The target was a nitrate/nitrite response regulator protein from Micrococcales, possibly a single domain of it: MRAVAGGDAVLAPRVARFVVAHVASSRVGEETVGARHALAQLTDRERDIAGLVAEGLSNADIAQRVYVSEATVKTHLGRVMTKLGLANRVQVALLVERAR

The starting binder was an antibody Fv, numbered sequentially along each chain: VH: EVQLQESGPSLVKPSQTLSLTCSVTGDSITNRPWSWIRKFPGNKLEYMGYITGGGSTYYHPSLKSRISITRDTSKNQHYLQLSSVTTEDTATYYCANNSGKYWGEGTLVTVSA VL: DIVLTQSPATLSVTPGDSVSLSCRASQSDDVPVHWYQQKSHESPRLLIKYVTTLLSGIPSRFSGSGSGTDFTLSINSVETEDFGMYFCQQDDGDLYTFGGGTKLEIK

Predicted complex (target, then binder):
């Protein structure tokens, strides 16, 4: 059976499955390492706040959990977004999930 | 398992610089903040400062003029320097991750003529 | 400046007793309290974060409570391995302050 023309490379099915799995695994690993590196810039308080954001807690709920005012939660979350270069809390949650 | 070990001289003369090393195994020092804490005679603990995984530092205001925390990521070590020591700096010095879950064994440093 | 005052300085008990250790901040601030244990010849061990949250692996006989300026570590039915020093700590994200400690000792 001939390879399909048009610039396609021919790989044995077993080799093709290995290459695809390896590439996908490598890209996931790189994104996870990158997310963990980004979170490493945070203080432990900032990491805890970011983690609670990823759990879906509101600022008021976070404030109750960590025994600070909502204003202080907003301050810490603002620092998190600035340090990570993120525009909003959804992006914070996504980054935290990727670092898992 | 994350492990931390302090090392350095156990005796330092007044006015000298106290220099300690924290060696970390089981985690990269670029992954999280790391801190130095000391315990004085009489069981009083004092938090000294931290360094983040990215290399940013924060120091306790009472020590700010005398303290430096640095690192070497290739050796997976971070360092404490405390300048102009007096006998009041005699303490057991600990390194820890900043969350407080992992601690070194501590090293006693005596400041004496 | 915030000062954390722990009381009593020493608490002598018999195993099986239930005890409460007090930590008082000199003024109400916007800063949580954490609790550490340090046994003889050991490094400090974090027990409780954010007033009430027990760390994984810490026995359920430990609990924390409090608000404002008054915080409490409770040990329900003290065991022999519980004797040692207990410290509270405030953590404002940048500045960390320890209390003076309470020594829990066998009567």
């Amino acid at each position: 059976m001939r390879a399909v023309a048009g610039g396609d490379a021919v790989l044995a099915p077993r080799v093709a499955r290995f290459v695809v799995a390896h590439v996908a695994s490598s890209r996931v690993g790189e994104e996870t390492v990158g997310a963990r590196h980004a979170l490493a810039q945070l203080t432990d308080r900032e990491r805890d706040i970011a983690g609670l954001v990823a759990e879906g807690l509101s600022n008021a709920d976070i404030a109750q959990r960590v025994y600070v005012s909502e204003a202080t939660v907003k301050t810490h979350l603002g620092r998190v977004m600035t340090k990570l270069g993120l525009a909003n809390r959804v992006q914070v949650a996504l980054l935290v999930e990727r670092a898992r | 398992e994350v492990q931390l070990q302090e090392s350095g001289p156990s005796l330092v003369k007044p006015s000298q610089t106290l220099s300690l090393t924290c060696s970390v195994t089981g985690d990269s020092i670029t992954n999280r903040p790391w801190s130095w804490i000391r315990k004085f005679p009489g069981n009083k603990l004092e938090y000294m400062g931290y360094i983040t995984g990215g290399g940013s530092t924060y120091y306790h205001p009472s020590l700010k003029s005398r303290i430096s925390i640095t690192r070497d990521t290739s050796k997976n070590q971070h360092y404490l320097q405390l300048s102009s020591v007096t006998t009041e700096d005699t303490a057991t010095y600990y390194c820890a991750n900043n969350s407080g879950k992992y601690w070194g064994e501590g090293t006693l440093v005596t400041v004496s003529a | 400046d915030i000062v954390l005052t722990q009381s009593p300085a020493t608490l002598s008990v018999t195993p099986g007793d239930s005890v409460s250790l007090s930590c008082r901040a000199s003024q109400s601030d916007d800063v949580p309290v954490h609790w550490y244990q340090q046994k003889s010849h050991e490094s400090p061990r974090l027990l409780i974060k954010y007033v009430t949250t027990l760390l994984s692996g810490i026995p359920s006989r430990f609990s924390g409570s409090g608000s404002g300026t008054d915080f409490t570590l409770s040990i329900n039915s003290v065991e022999t391995e519980d004797f040692g020093m207990y410290f509270c700590q405030q953590d404002d994200g940048d500045l960390y302050t320890f209390g003076g400690g309470t020594k829990l000792e066998i009567k």

The site spanned helices and connecting loops. The heavy chain met the target's Ala40, Thr43, Asp44 and Arg47, while the light chain covered Arg45, Asp48 and the stretch from Val66 to Thr72. All structures and binding effects here came from computation, not from experiment. Each mutant was compared with the template, meaning the best design so far.

## Mutant 1

With light-chain glutamate in place of Asp30, phenylalanine in place of Val51 and valine in place of Asp92, predicted affinity was far lower than the template's. No reliable pose emerged. In CDR-L1, Asp30 had hydrogen-bonded to the target's Ser69 and Thr72, while Val51 in CDR-L2 had rested against Tyr67. Longer side chains may have fitted poorly, though no substitution was isolated.

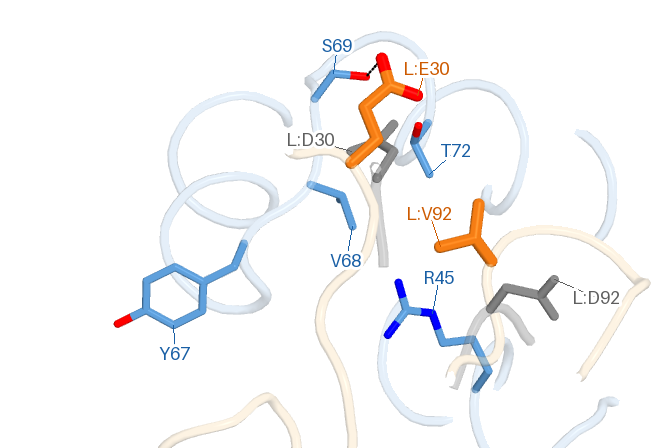
Light-chain Glu30 and Val92 with target Arg45, Ser69 and Thr72, showing old side chains in gray, new ones in orange and target residues in blue. Dashes in these pictures mark polar contacts in a single prediction; the description keeps to bonds found in a majority of the models.

## Mutant 2

The mutant with aspartate in place of heavy-chain Gly54, isoleucine in place of light-chain Val31 and alanine in place of light-chain Pro32 showed poorer predicted binding. Asp54, in CDR-H2, reached the target's Gln41, and Ile31 brushed Tyr67. However, Ala32 made only glancing contacts where proline had lain against Arg45 and Val68, so losing the ring may have loosened CDR-L1.

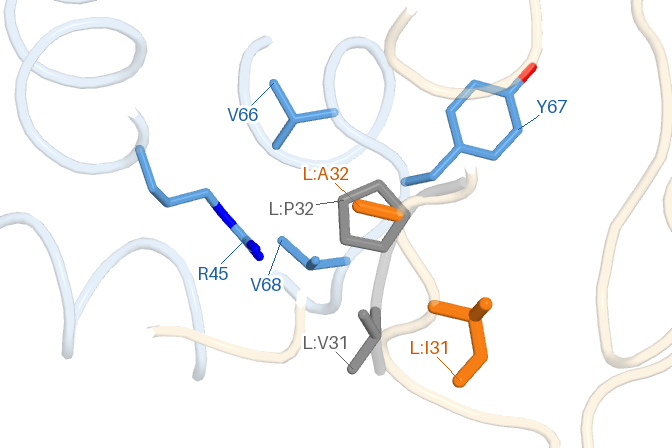
Light-chain Ala32 and Ile31 with target Arg45, Val66, Tyr67 and Val68.

## Mutant 3

Checked in silico, proline in place of heavy-chain Arg32 and glutamine in place of light-chain Asp30 looked like a wash. Proline removed a CDR-H1 positive charge near the target's Arg47. Gln30 gave up the hydrogen bonds to Ser69 and Thr72 but lay against Tyr67 and Val68. Gains and losses may have cancelled, and the template stayed.

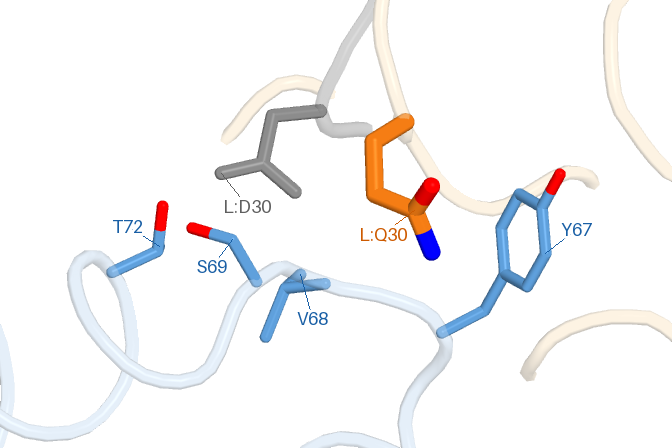
Light-chain Gln30 with target Tyr67, Val68, Ser69 and Thr72.

## Mutant 4

Lysine in place of heavy-chain Thr30, leucine in place of heavy-chain Gly53 and leucine in place of light-chain Asp91 were together predicted to be strongly affinity-reducing. The complex could not be modelled convincingly. Gly53 had made a backbone hydrogen bond with the target's Ala40, a close approach that may leave no room for leucine. Leu91 also could not keep aspartate's salt bridge to Arg45.

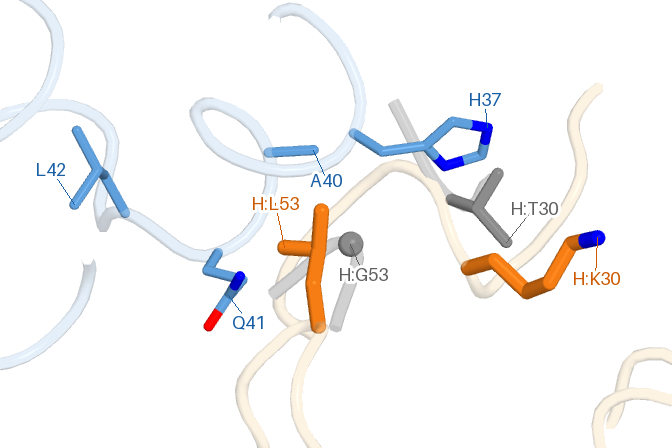
Heavy-chain Leu53 and Lys30 with target His37, Ala40, Gln41 and Leu42.

## Mutant 5

With serine in place of heavy-chain Gly54 and tryptophan in place of light-chain Asp91, the modelled association seemed to hold, and the template stayed. Ser54 leaned on the target's Gln41. Trp91, in CDR-L3, kept the backbone hydrogen bond to Arg45 and traded the salt bridge for packing against Asp44 and Arg45. That charge pair therefore seemed replaceable.

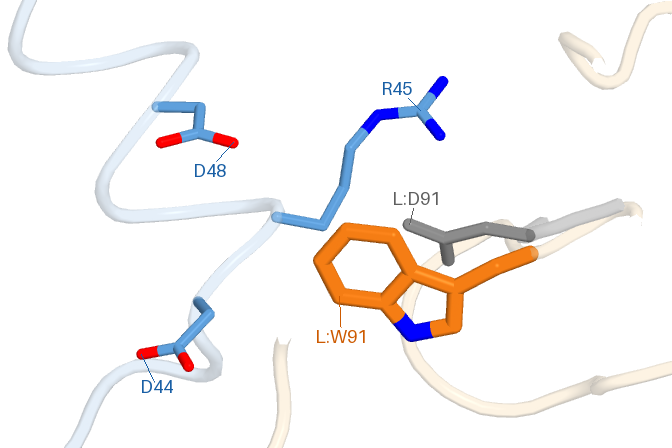
Light-chain Trp91 with target Asp44, Arg45 and Asp48.

## Mutant 6

For leucine in place of heavy-chain Arg32, asparagine in place of heavy-chain Tyr50 and asparagine in place of light-chain Asp92, predicted affinity was similar, leaving the template unchanged. Leu32 removed the like charge near the target's Arg47, but Asn50 lost tyrosine's contact with Thr43, and heavy-chain Pro33 lost its packing too. Any electrostatic relief may have been offset.

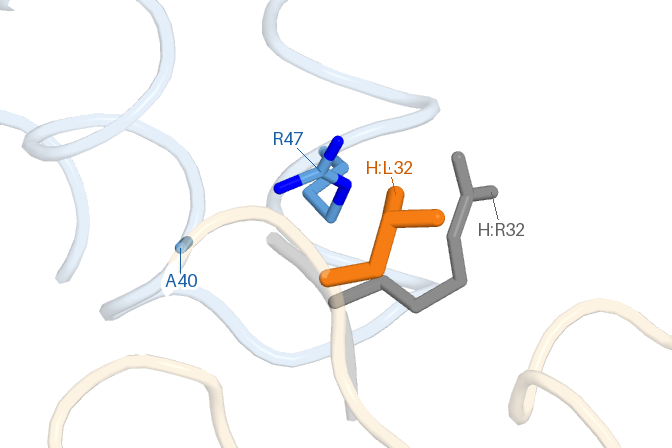
Heavy-chain Leu32 with target Ala40 and Arg47.

## Mutant 7

The mutant with arginine in place of heavy-chain Ser99 and tyrosine in place of light-chain Asp91 showed much poorer computed binding. Arg99, in CDR-H3, gained a salt bridge to the target's Asp44, while Tyr91 lost the one to Arg45, and light-chain Tyr50 also let go of Arg45. Since tryptophan had been tolerated at 91, bulky Arg99 was a suspect, but the contacts did not explain so large a drop.

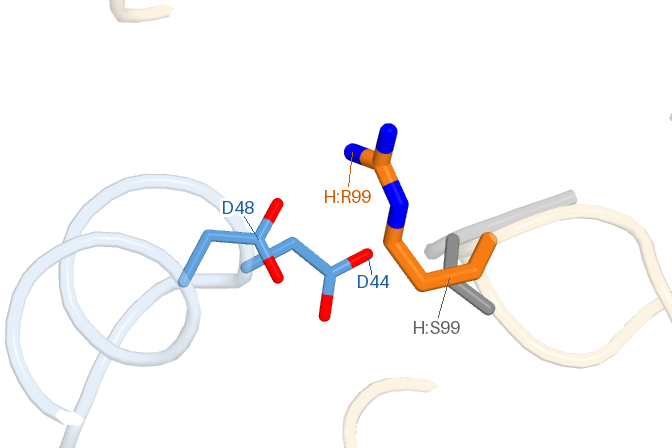
Heavy-chain Arg99 with target Asp44 and Asp48.

## Mutant 8

In silico, light-chain threonine in place of Lys49, isoleucine in place of Thr52 and glutamine in place of Tyr96 looked like an upgrade. Framework Thr49 surrendered a salt bridge to the target's Asp48, Ile52 kept the packing on Tyr67 with a more hydrophobic side chain, and Gln96, like tyrosine, made no lasting contact.

Light-chain Pro32 and Tyr50 lost their hold on Arg45, but the heavy chain gained: Thr52 met Gln41, and Asn98 and Ser99 added hydrogen bonds to Asp44. The Fv may have settled differently on the site. All three substitutions were carried forward in the new template.

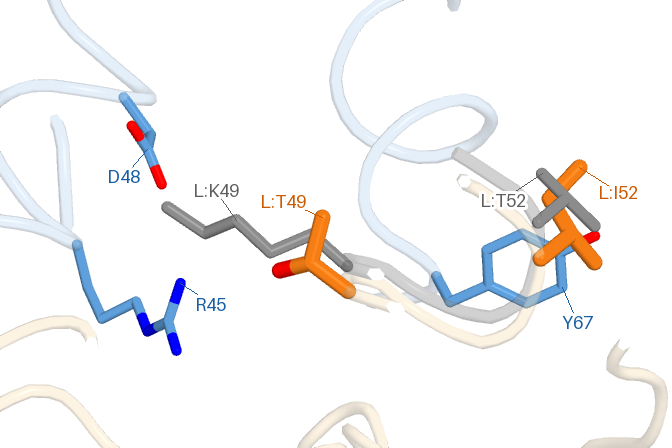
Light-chain Ile52 and Thr49 with target Arg45, Asp48 and Tyr67.

## Mutant 9

Proline in place of heavy-chain Arg32, with leucine in place of Tyr50 in both chains, was predicted to be strongly affinity-reducing. No dependable pose was found. The two heavy-chain positions had tolerated change earlier, which cast suspicion on light-chain Tyr50. It had hydrogen-bonded to the target's Asp48 and packed against Val66, and leucine has no hydroxyl to offer.

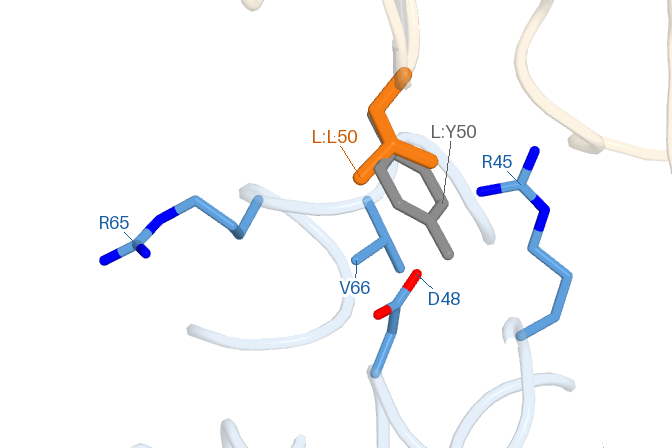
Light-chain Leu50, overlaid on the template's pose, with target Arg45, Asp48, Arg65 and Val66.

## Mutant 10

With aspartate in place of heavy-chain Asn31 and methionine in place of light-chain Tyr50, the modelled association seemed to deteriorate sharply. The pose was again uncertain. Asn31 had bonded to the target's Arg47 through its backbone, which aspartate could in principle preserve. Methionine, like leucine, could not replace tyrosine's hydrogen bond to Asp48, making it the likelier cause.

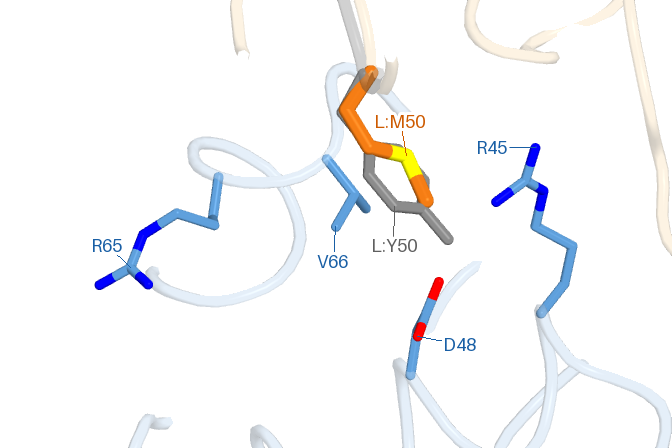
Light-chain Met50 with target Arg45, Asp48, Arg65 and Val66.

## Mutant 11

With heavy-chain tyrosine in place of Asn31 and tryptophan in place of Gly54, predicted affinity was higher. Tyr31 kept the backbone bond to the target's Arg47 and added packing against Arg36 and His37. Gly54 had offered only a backbone bond to Ala40, whereas Trp54 covered Ala38, Ala40 and Gln41 and hydrogen-bonded to the His37 backbone. Heavy-chain Thr52 and Ser56 also gained hydrogen bonds to Gln41.

Broad rings probably suited this helix, where small alanines leave the surface accessible. Both substitutions entered the template.

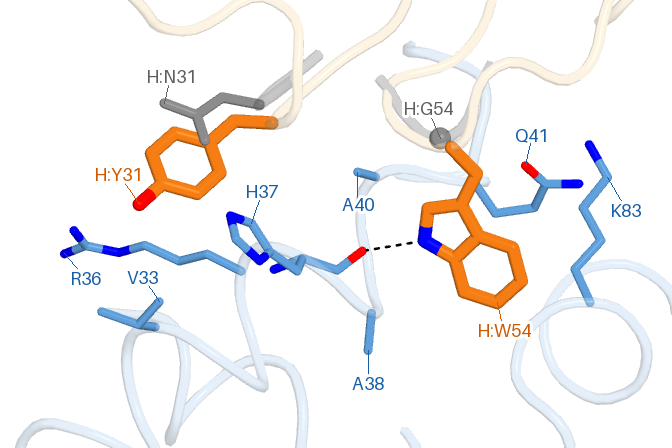
Heavy-chain Tyr31 and Trp54 with target Arg36, His37, Ala38, Ala40 and Gln41.

## Mutant 12

The mutant with leucine in place of heavy-chain Asn98 and serine in place of light-chain Val51 showed far poorer predicted binding. It had no trustworthy pose. Asn98 had hydrogen-bonded to the backbone of the target's Asp44, which a leucine side chain cannot do, and serine offered less nonpolar surface for Tyr67. Either loss could have mattered.

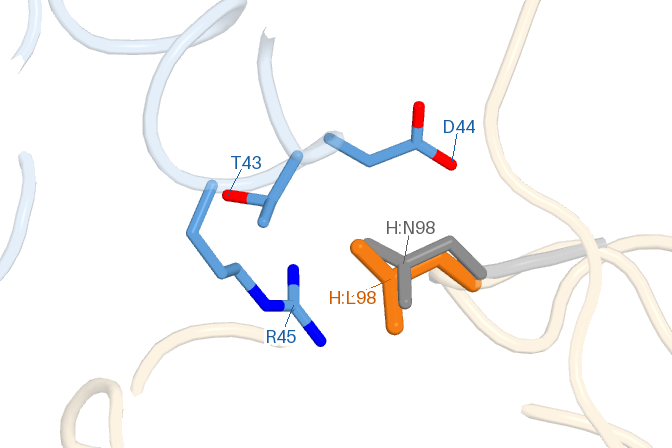
Heavy-chain Leu98, overlaid on the template's pose, with target Thr43, Asp44 and Arg45.

## Mutant 13

Checked in silico, lysine in place of heavy-chain Tyr50, alanine in place of heavy-chain Asn98 and histidine in place of light-chain Gly93 looked like a severe downgrade. The Fv could not be placed with confidence. Ala98 lacked the amide that had bonded to the target's Asp44, Lys50 put a charge where a ring had met Thr43, and His93 added bulk near Arg45.

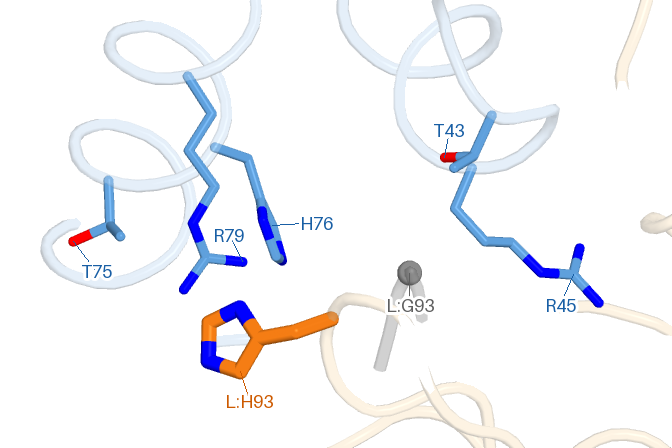
Light-chain His93, overlaid on the template's pose, with target Thr43, Arg45, His76 and Arg79.

## Mutant 14

Asparagine in place of heavy-chain Tyr31, aspartate in place of heavy-chain Trp54 and lysine in place of light-chain Ile52 were jointly predicted to be affinity-reducing. Asn31 kept only the backbone bond to the target's Arg47, Asp54 touched only Gln41, and the neighbouring hydrogen bonds to Gln41 disappeared. Lys52 still lay against Tyr67, so losing the aromatic pair was the more plausible explanation.

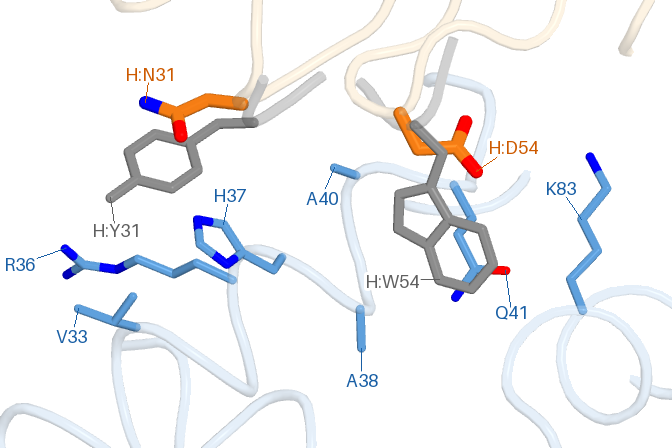
Heavy-chain Asp54 and Asn31 with target Arg36, His37, Ala38, Ala40 and Gln41.

## Mutant 15

With leucine in place of heavy-chain Gly53, valine in place of heavy-chain Asn98 and tyrosine in place of light-chain Pro32, the computed association seemed to deteriorate greatly. No credible pose remained. Val98 removed the amide facing the target's Asp44, while Leu53 and Tyr32 may have crowded Ala40 and Val68, respectively. Their effects could not be separated.

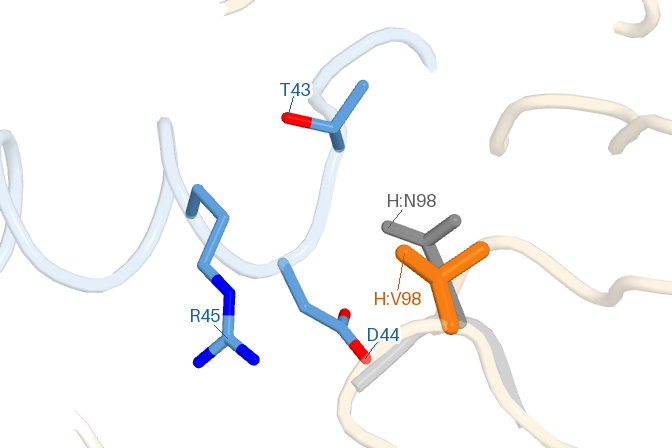
Heavy-chain Val98, overlaid on the template's pose, with target Thr43, Asp44 and Arg45.

## Mutant 16

For lysine in place of heavy-chain Arg32 and asparagine in place of light-chain Pro32, predicted affinity was far lower. The pose was unresolved. Lysine preserved the charge at a previously tolerant position, so suspicion fell on the proline, whose rigid, nonpolar ring had rested on the target's Val68.

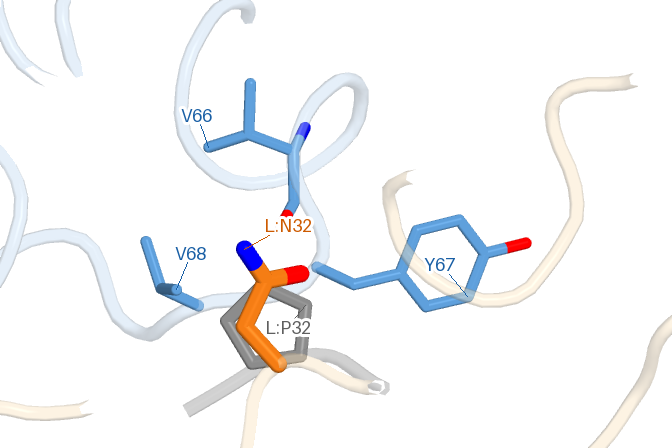
Light-chain Asn32, overlaid on the template's pose, with target Val66, Tyr67 and Val68.

## Mutant 17

The mutant with heavy-chain arginine in place of Pro33, aspartate in place of Tyr50 and isoleucine in place of Ser56 showed much poorer modelled binding. Arg33 still met the target's Thr43 but lost Asp44, and Asp50 left Thr43 altogether. Ile56 could not hydrogen-bond to Gln41, which heavy-chain Thr52 also released. These losses probably added up.

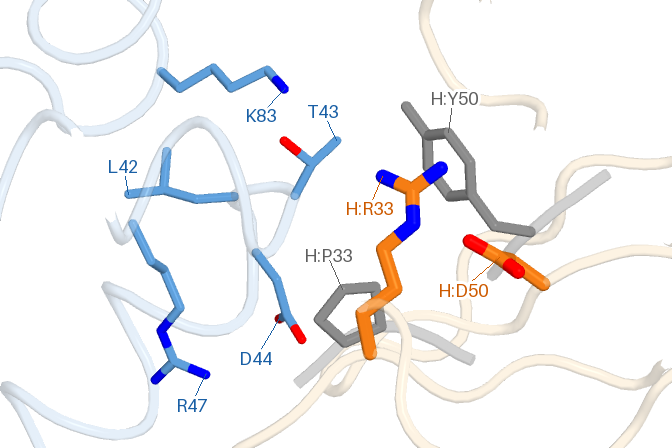
Heavy-chain Arg33 and Asp50 with target Thr43, Asp44 and Arg47.

## Mutant 18

In silico, valine in place of heavy-chain Thr52, glycine in place of heavy-chain Ser99 and asparagine in place of light-chain Asp91 looked like a large downgrade. Each removed a polar interaction: Val52 the hydrogen bond to the target's Gln41, Gly99 the side-chain bond to Asp44, and Asn91 the salt bridge to Arg45. Heavy-chain Trp54 also slipped off Ala38 and Ala40. Similar shape apparently did not compensate for missing hydroxyls and charge.

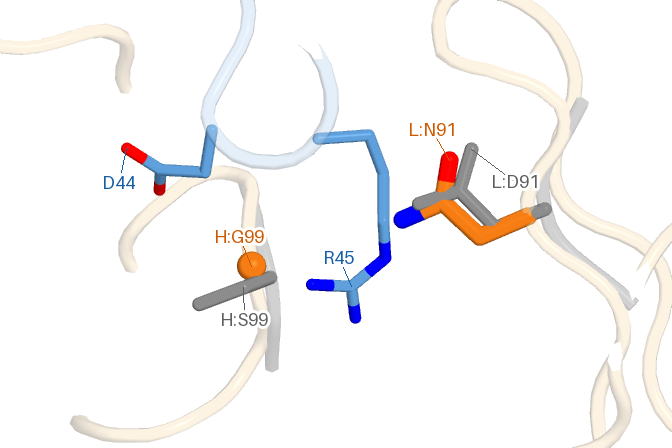
Heavy-chain Gly99 and light-chain Asn91 with target Asp44 and Arg45.

## The final design and the target's preferences

The best design overall was mutant 11: VH: EVQLQESGPSLVKPSQTLSLTCSVTGDSITYRPWSWIRKFPGNKLEYMGYITGWGSTYYHPSLKSRISITRDTSKNQHYLQLSSVTTEDTATYYCANNSGKYWGEGTLVTVSA VL: DIVLTQSPATLSVTPGDSVSLSCRASQSDDVPVHWYQQKSHESPRLLITYVITLLSGIPSRFSGSGSGTDFTLSINSVETEDFGMYFCQQDDGDLQTFGGGTKLEIK

It carried heavy-chain Tyr31 and Trp54 with light-chain Thr49, Ile52 and Gln96. Its interface was confidently modelled, and it was predicted to bind far better than the starting Fv.

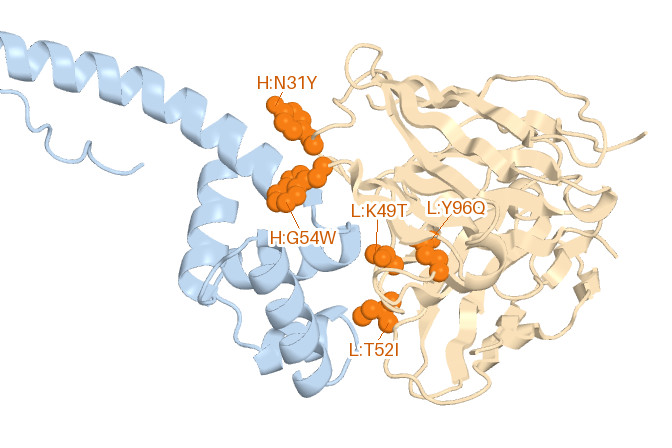
The final complex, with the target in pale blue, the binder in pale orange and side chains that differ from the start as orange spheres.

Because substitutions always came in groups, preferences at single positions remained inferences. In the heavy chain, the predictions favored aromatic residues at 31 and 54 against the target's Arg36 to Gln41 helix, glycine at 53 beside Ala40, and proline at 33 over Thr43 and Asp44. They also favored small polar side chains: Thr52 and Ser56 for Gln41, and Asn98 and Ser99 for Asp44.

In the light chain, they favored Tyr50 for the target's Asp48 and Val66, Pro32 against Val68, and nonpolar Val51 and Ile52 against Tyr67. Asp30 suited Ser69 and Thr72, and Asp91 suited Arg45, although glutamine and tryptophan, respectively, were tolerated in earlier mutants.

The predictions argued against bulk at heavy-chain 53, nonpolar residues at heavy-chain 98, and replacing light-chain Pro32 or Tyr50. On this charged site, they favored close packing and well-placed hydrogen bonds over simply adding salt bridges.